# A helical minibinder against an OsmC family protein

A phenylalanine lies at the heart of this site on an OsmC family protein from Geobacteraceae. Its ring belongs to a hydrophobic patch on the target's helices, bordered by arginines, lysines and a glutamate. The binder is a minibinder of 66 residues.

Target sequence: MKIDISFEGGQKVAASFPDGLQMLTDQPGADGAPGEAPTPFAYFLGSIGTCAGIYVLEFCKARQIPTDRVSLTQHIEFELDQQGKRRVSKVGLTINLPPEFPERYQKAIVKAAELCSVKKAIMHPPEFVVDYQVV

Starting binder sequence: QTFEEAKAEVYRLVKEYREKGKSKEELYAAVRKILEKYEETNPDGEEEEDEIYFMVIQLIIEDYYQ

Every structure and binding outcome here comes from a prediction model, and none is measured.

That phenylalanine is target F59. In the starting design, binder helix 3 covers it and its neighbours with F54, I57 and I61, while binder Y53 lies against target A62 and R63. On the same helix, E46, E49 and D50 pair with target R104. Binder helix 2 sets K24, Y28 and R32 along the target stretch from E58 to Q64.

Each trial makes a few swaps in the template, the best design so far. Swaps are carried forward only when the variant improves on it.

## The hydrophobic patch and its borders

Trial 1 makes the swaps R18K, E46Y and I61V, and predicted affinity is about the same. Binder position 18, in helix 1, has no lasting contact with either side chain. The new tyrosine rests against target R104 but gives up the glutamate's salt bridge and backbone hydrogen bond. Valine, a carbon shorter than isoleucine, keeps target I54 and Y55 and no longer reaches E58. The lost contacts appear dispensable here.

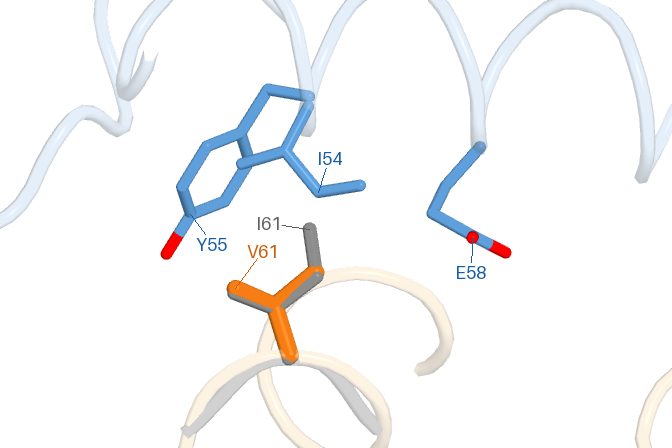
Binder swap I61V, with the old side chain in gray, the new one in orange and target I54, Y55 and E58 in blue. Dashes in these pictures mark polar contacts in a single prediction; the description keeps to bonds found in a majority of the models.

Trial 2 pairs E46D with F54N and leaves predicted affinity essentially unchanged. Aspartate preserves the glutamate's interactions with target R104. Binder F54 spreads its ring across target F59, A108, K111, A112 and L115, whereas asparagine meets only L115. The contacts do not explain why losing so much packing costs so little.

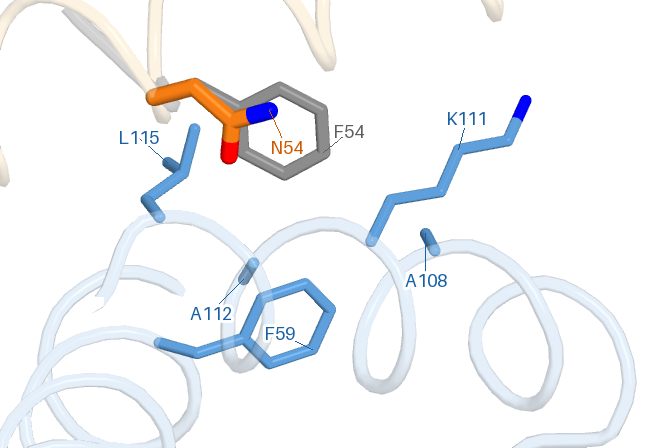
Binder swap F54N beside target F59, A108, K111, A112 and L115.

With K24N, Y28W and F54I, trial 3 has lower predicted affinity. In binder helix 2, asparagine loses the lysine's salt bridge to target E58, while tryptophan keeps a hydrogen bond to E58 and contact with A62 but leaves K61. Isoleucine at binder position 54 reaches only target L115. Elsewhere, binder E49 loses its salt bridge to target R104, and binder E62 meets target S117. Since trial 2 tolerates a similar loss at position 54, the helix 2 swaps may well contribute.

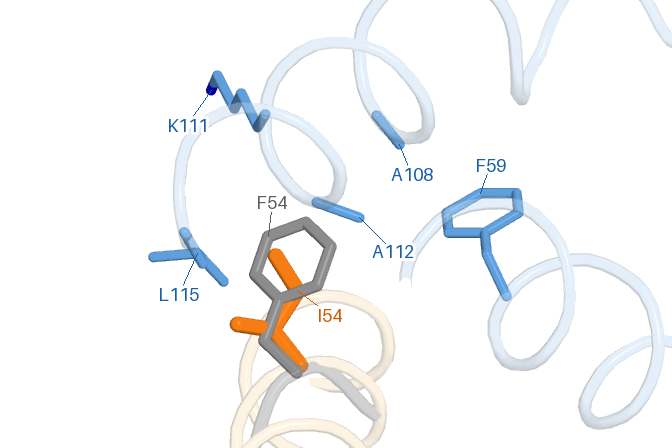
Binder swap F54I with target F59, A108, K111, A112 and L115.

Trial 4 combines Y53F and I61V, and predicted affinity holds level. Phenylalanine sits against target A62 and R63 just as tyrosine does, which suggests that the hydroxyl adds little. Valine again keeps target I54 and Y55 and lets go of E58.

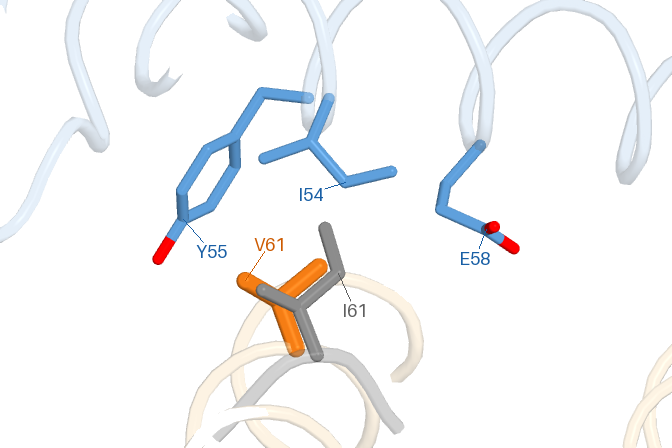
Binder swap I61V next to target I54, Y55 and E58.

Trial 5 introduces E46Y, I57M and I61W, and predicted affinity is far lower. The variant cannot be placed reliably on the target, so its contacts are unknown. In the template, binder I57 fits against target Y55, E58 and F59, with binder I61 a helical turn away. Because E46Y is tolerated in trial 1, suspicion falls on replacing these compact, branched side chains with a flexible methionine and a bulky tryptophan.

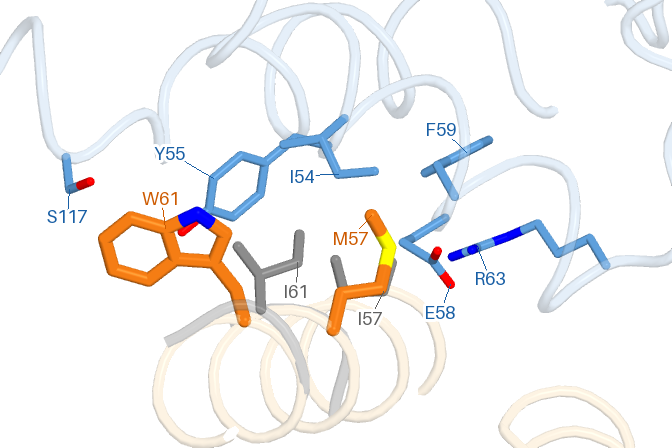
Binder swaps I57M and I61W, laid onto the template's pose, with target I54, Y55, E58, F59, R63 and S117.

## Around target A62, R63 and R104

The swaps in trial 6 are Y28I, Y53D and Y65L, and they give much lower predicted affinity. No dependable arrangement of the complex emerges. Isoleucine cannot supply the hydrogen bond from binder Y28 to target E58, and aspartate puts a charge where a ring lies against target A62 and R63. Either could matter more than the change to binder Y65, a loop residue that only grazes target I54.

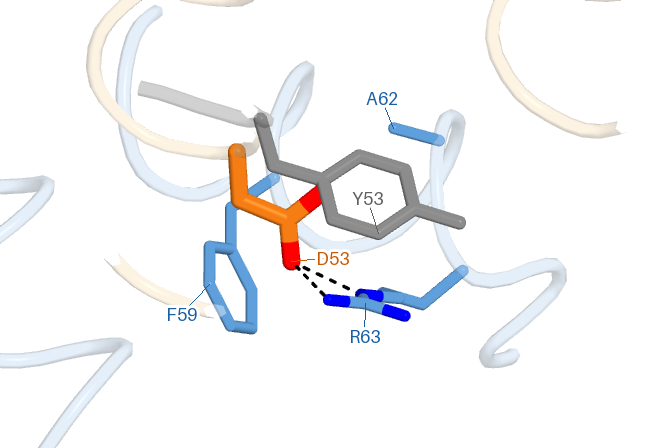
Binder swap Y53D near target F59, A62 and R63.

Trial 7 tries R32M with Y53R, and predicted affinity is far lower. The binder's position is uncertain, so only the old contacts offer clues. Binder R32 hydrogen bonds to the backbone of target A62 and leans on Q64, and methionine has no side-chain donor for that bond. An arginine at binder position 53 might also be repelled by target R63.

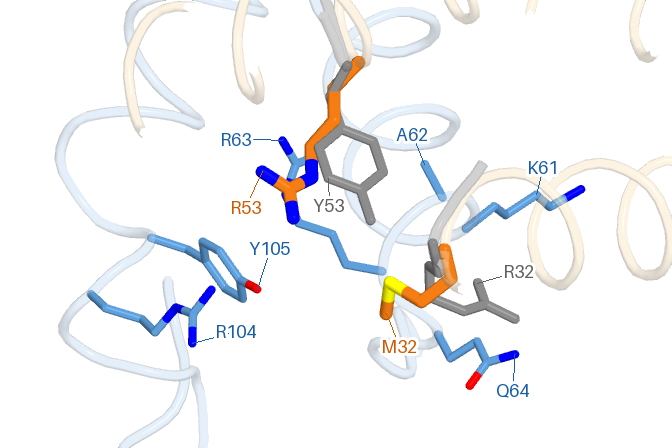
Binder swaps Y53R and R32M among target K61, A62, R63, Q64, R104 and Y105.

In trial 8, E46Y and Y65N make little difference to predicted affinity. As in trial 1, tyrosine retains only packing against target R104. Asparagine in the binder's terminal loop gives up a faint contact with target I54. Neither original side chain seems essential.

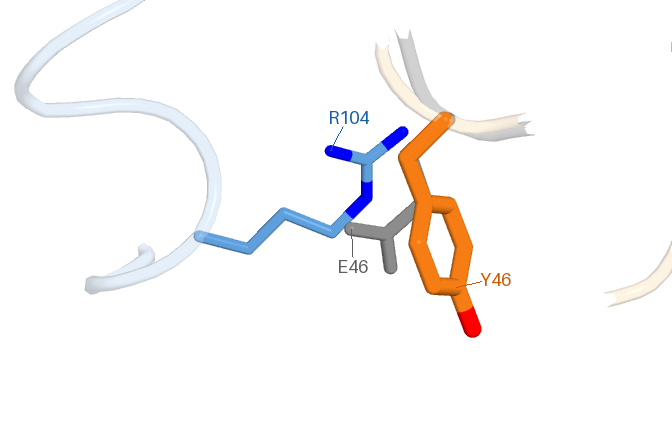
Binder swap E46Y beside target R104.

## The face of helix 3 over target F59

Trial 9 makes I57H and Q66F, and predicted affinity is lower. The model does not settle on a placement for this variant. Binder Q66 has no persistent contact in the template, so the likelier cause is histidine, a flat, polar ring taking over the isoleucine's place against target Y55, E58 and F59.

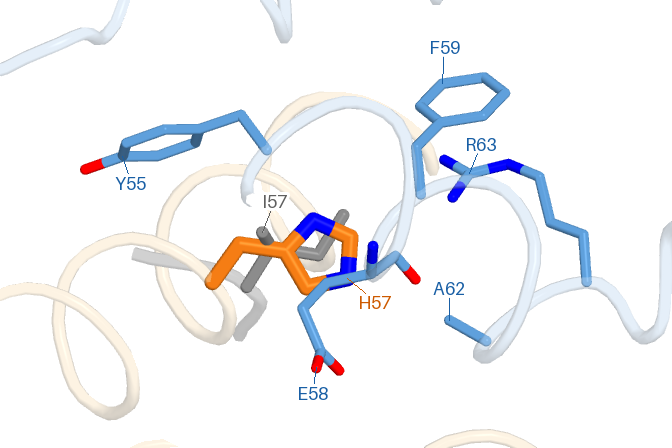
Binder swap I57H with target Y55, E58, F59, A62 and R63.

Trial 10 brings together Y28F, D50G and F54L, with far lower predicted affinity as the result. There is no trustworthy complex to inspect. The swaps remove the hydroxyl that can bond to target E58, the carboxylate that pairs with target R63 and R104, and the ring that covers the hydrophobic patch. Glycine also tends to destabilize helices. These possible costs cannot be separated.

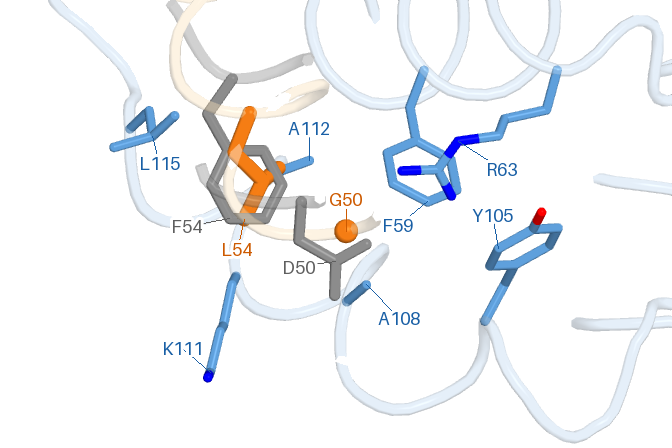
Binder swaps F54L and D50G with target F59, R63, Y105, A108, K111, A112 and L115.

After Y28N, E46Q and F54L in trial 11, predicted affinity is much lower. The new contacts again cannot be read with confidence. Binder position 46 can lose its charge without evident harm, which points toward the other swaps. Asparagine may be too short to reach target E58 as tyrosine does, and leucine may fit the surface around target F59 less well than phenylalanine.

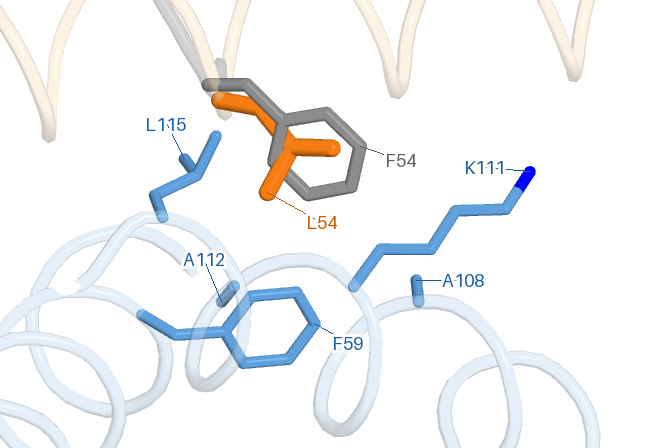
Binder swap F54L facing target F59, A108, K111, A112 and L115.

Trial 12 couples Y28F to I57Q, and predicted affinity comes out far lower. The binding geometry is unresolved. Phenylalanine cannot hydrogen bond to target E58, and glutamine brings an amide to the position facing target Y55 and F59. Burying a polar group without a partner is generally costly, though either swap could be responsible.

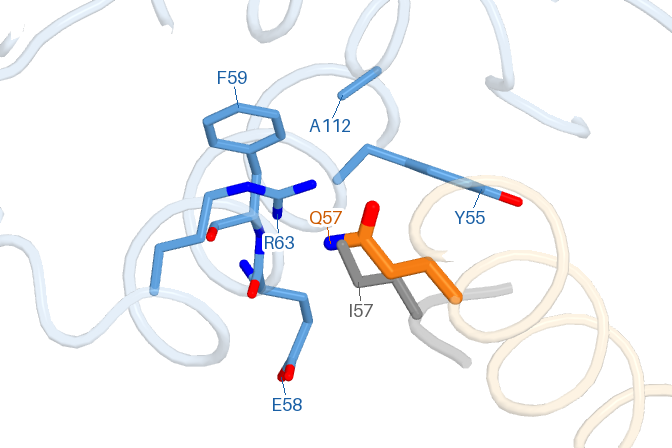
Binder swap I57Q among target Y55, E58, F59, R63 and A112.

Trial 13 makes Y53T and Q58K, and predicted affinity is far higher. Where the tyrosine lies against target A62 and R63, the smaller threonine contacts F59 and R63. Binder R32 also gains a hydrogen bond to the backbone of target K61. Binder Q58 only skims target Y55, L115 and K120, and its replacement puts a positive charge near K120, which would ordinarily be unfavorable. A plausible reading is that threonine lets the helices seat more snugly, although neither swap is tested alone. Both are carried into the new template.

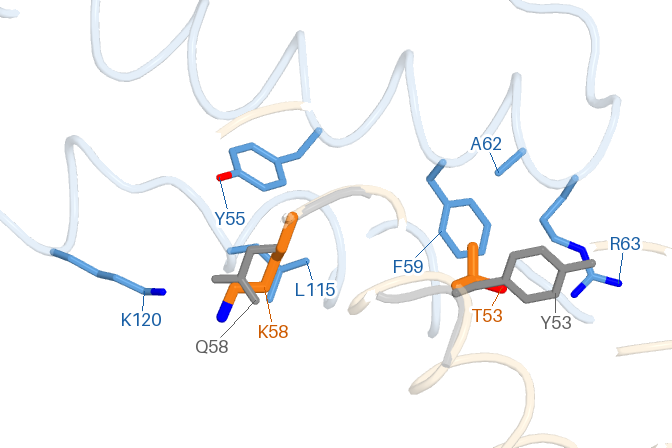
Binder swaps Y53T and Q58K with target Y55, F59, A62, R63, L115 and K120.

## The polar rim

Trial 14 adds E46D, I60V and Y65P, giving higher predicted affinity. Aspartate keeps the salt bridge, backbone hydrogen bond and packing with target R104. Valine brushes target E58, where binder I60 has no regular contact, and loop position 65 has no stable contact before or after. Binder E62 loses a hydrogen bond to target Y55. These small changes offer no clear explanation for the gain. The variant becomes the template, with all three swaps.

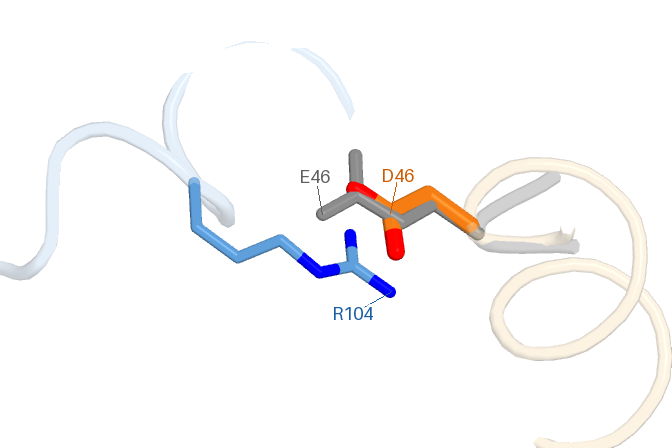
Binder swap E46D next to target R104.

With R32W, E47D and K58T in trial 15, predicted affinity is lower. Tryptophan rests on target R63, giving up the arginine's hydrogen bonds to the backbone of target K61 and A62 and its contact with Q64. Binder position 47 stays out of the interface, and position 58 remains marginal. The lost hydrogen bonds are the likeliest cause, since arginine is well suited to the exposed carbonyls near the end of a helix.

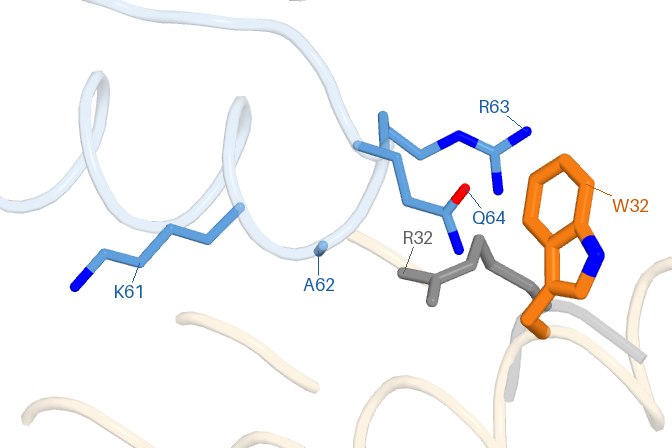
Binder swap R32W beside target K61, A62, R63 and Q64.

Trial 16 pairs R32N with D50E, and predicted affinity is far lower. Asparagine bonds to target R63 and the backbone of A62 but misses K61. Binder D50 pairs with target R104 in this template, whereas the longer glutamate turns to K111 and touches A108. Binder D46 loses its packing and backbone hydrogen bond with target R104, and binder K24 its packing with target E58. New contacts, from binder E49 to target R63 and binder K58 to target L115, apparently fail to compensate. Keeping a charge does not guarantee keeping its partner.

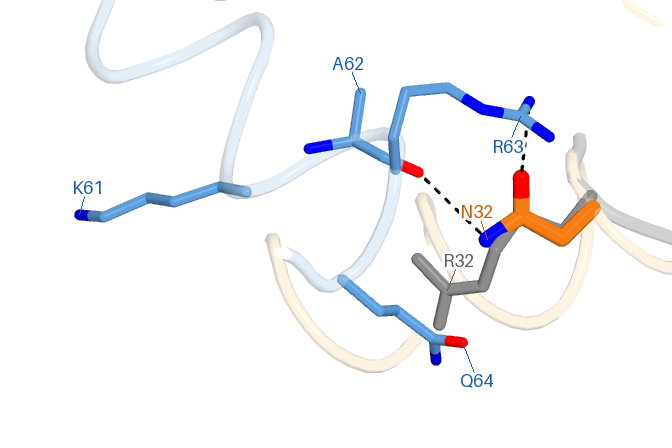
Binder swap R32N with target K61, A62, R63 and Q64.

In trial 17, R32F and D50Y lead to much lower predicted affinity. Phenylalanine lies against target R63 and Q64 without the arginine's hydrogen bonds. Tyrosine trades the salt bridge to target R104 for a bond to its backbone and packing against Y105 and A108. Binder D46 loses its hold on target R104, while binder E47 pairs with target K111. Aromatic packing seems a poor substitute for this polar network.

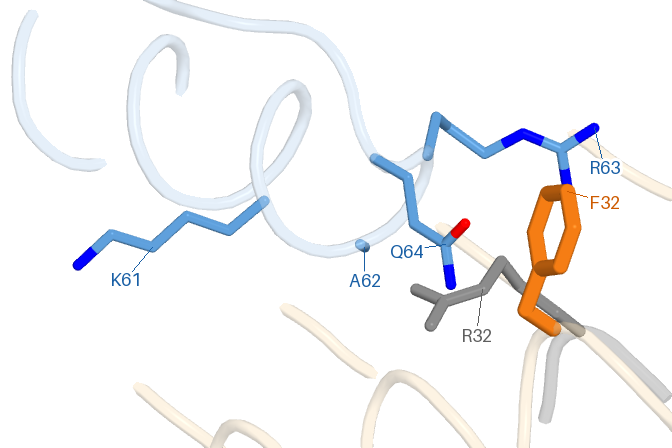
Binder swap R32F near target K61, A62, R63 and Q64.

## The surface around target A108

Trial 18 makes L35V, T41E and F54N, and predicted affinity is far lower. In binder helix 2, position 35 loses a glancing contact with target R63, and position 41 remains out of contact. Asparagine replaces the ring's broad coverage with a hydrogen bond to the backbone of target A108 and packing against A62. Binder R32 loses its bond to target K61, binder D46 its backbone bond with target R104, and binder T53 its contact with target F59, although binder D50 and I57 gain target R63 and A62, respectively. F54N is tolerated in trial 2, so either this template depends more on the ring or the accompanying swaps contribute.

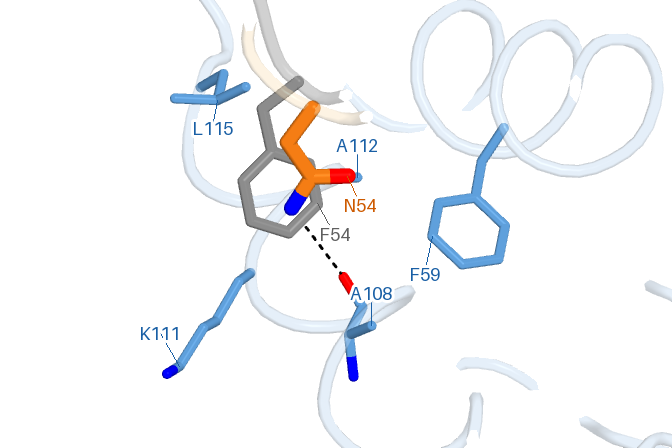
Binder swap F54N among target F59, A108, K111, A112 and L115.

Trial 19 combines G45S and F54Y, and predicted affinity stays about the same. Binder position 45, in a loop, makes no lasting contact either way. Tyrosine keeps the phenylalanine's packing partners and adds a hydrogen bond to the backbone of target A108. Binder E49 gains a salt bridge to target R63, and binder K24 loses packing with target E58. The new hydrogen bond may only repay the cost of taking a hydroxyl out of water. The template is unchanged.

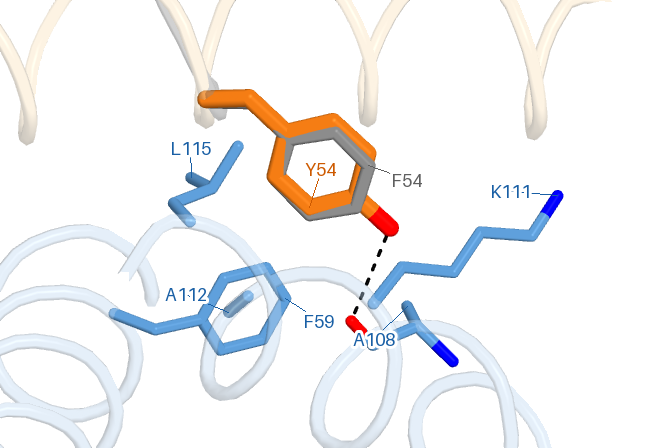
Binder swap F54Y beside target F59, A108, K111, A112 and L115.

## The interface as a whole

The best design is the template from trial 14, carrying E46D, Y53T, Q58K, I60V and Y65P. Its predicted affinity is far higher than that of the starting design, and its interface is modelled with confidence.

Final binder sequence: QTFEEAKAEVYRLVKEYREKGKSKEELYAAVRKILEKYEETNPDGDEEEDEITFMVIKLVIEDYPQ

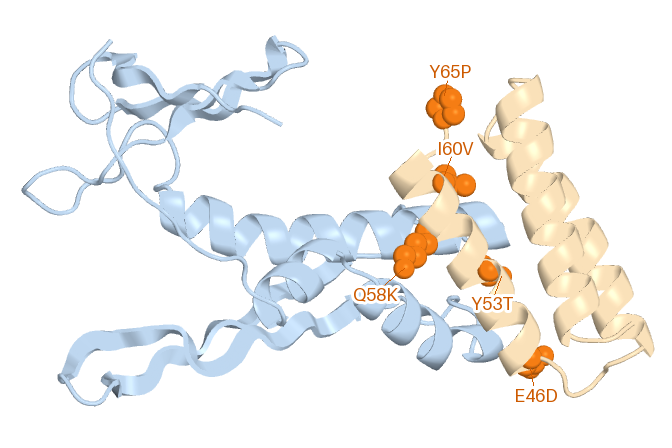
The whole final complex, with the target in pale blue, the binder in pale orange and the side chains that differ from the start as orange spheres.

The predictions favor a hydrophobic stripe along binder helix 3. Phenylalanine or tyrosine at position 54 spans the patch from target F59 to L115, although the starting design tolerates asparagine there. Isoleucine is favored at 57, and isoleucine or valine at 61. At 53, threonine reaches target F59 and accompanies the largest gain, together with Q58K.

Around that stripe, they favor polar side chains of suitable reach: binder K24 and Y28 for target E58, binder R32 for the backbone of target K61 and A62, and binder D50 for target R104. Binder position 46 is more permissive, with aspartate in the best design.

Because every trial changes several residues, the warnings are inferences from combinations. On the binder, the predictions argue against a charge at 53, a polar or flexible side chain at 57, a bulky ring at 61, and leucine or isoleucine at 54. They also favor leaving Y28, R32 and D50 in place, since every variant that replaces one of them has lower predicted affinity.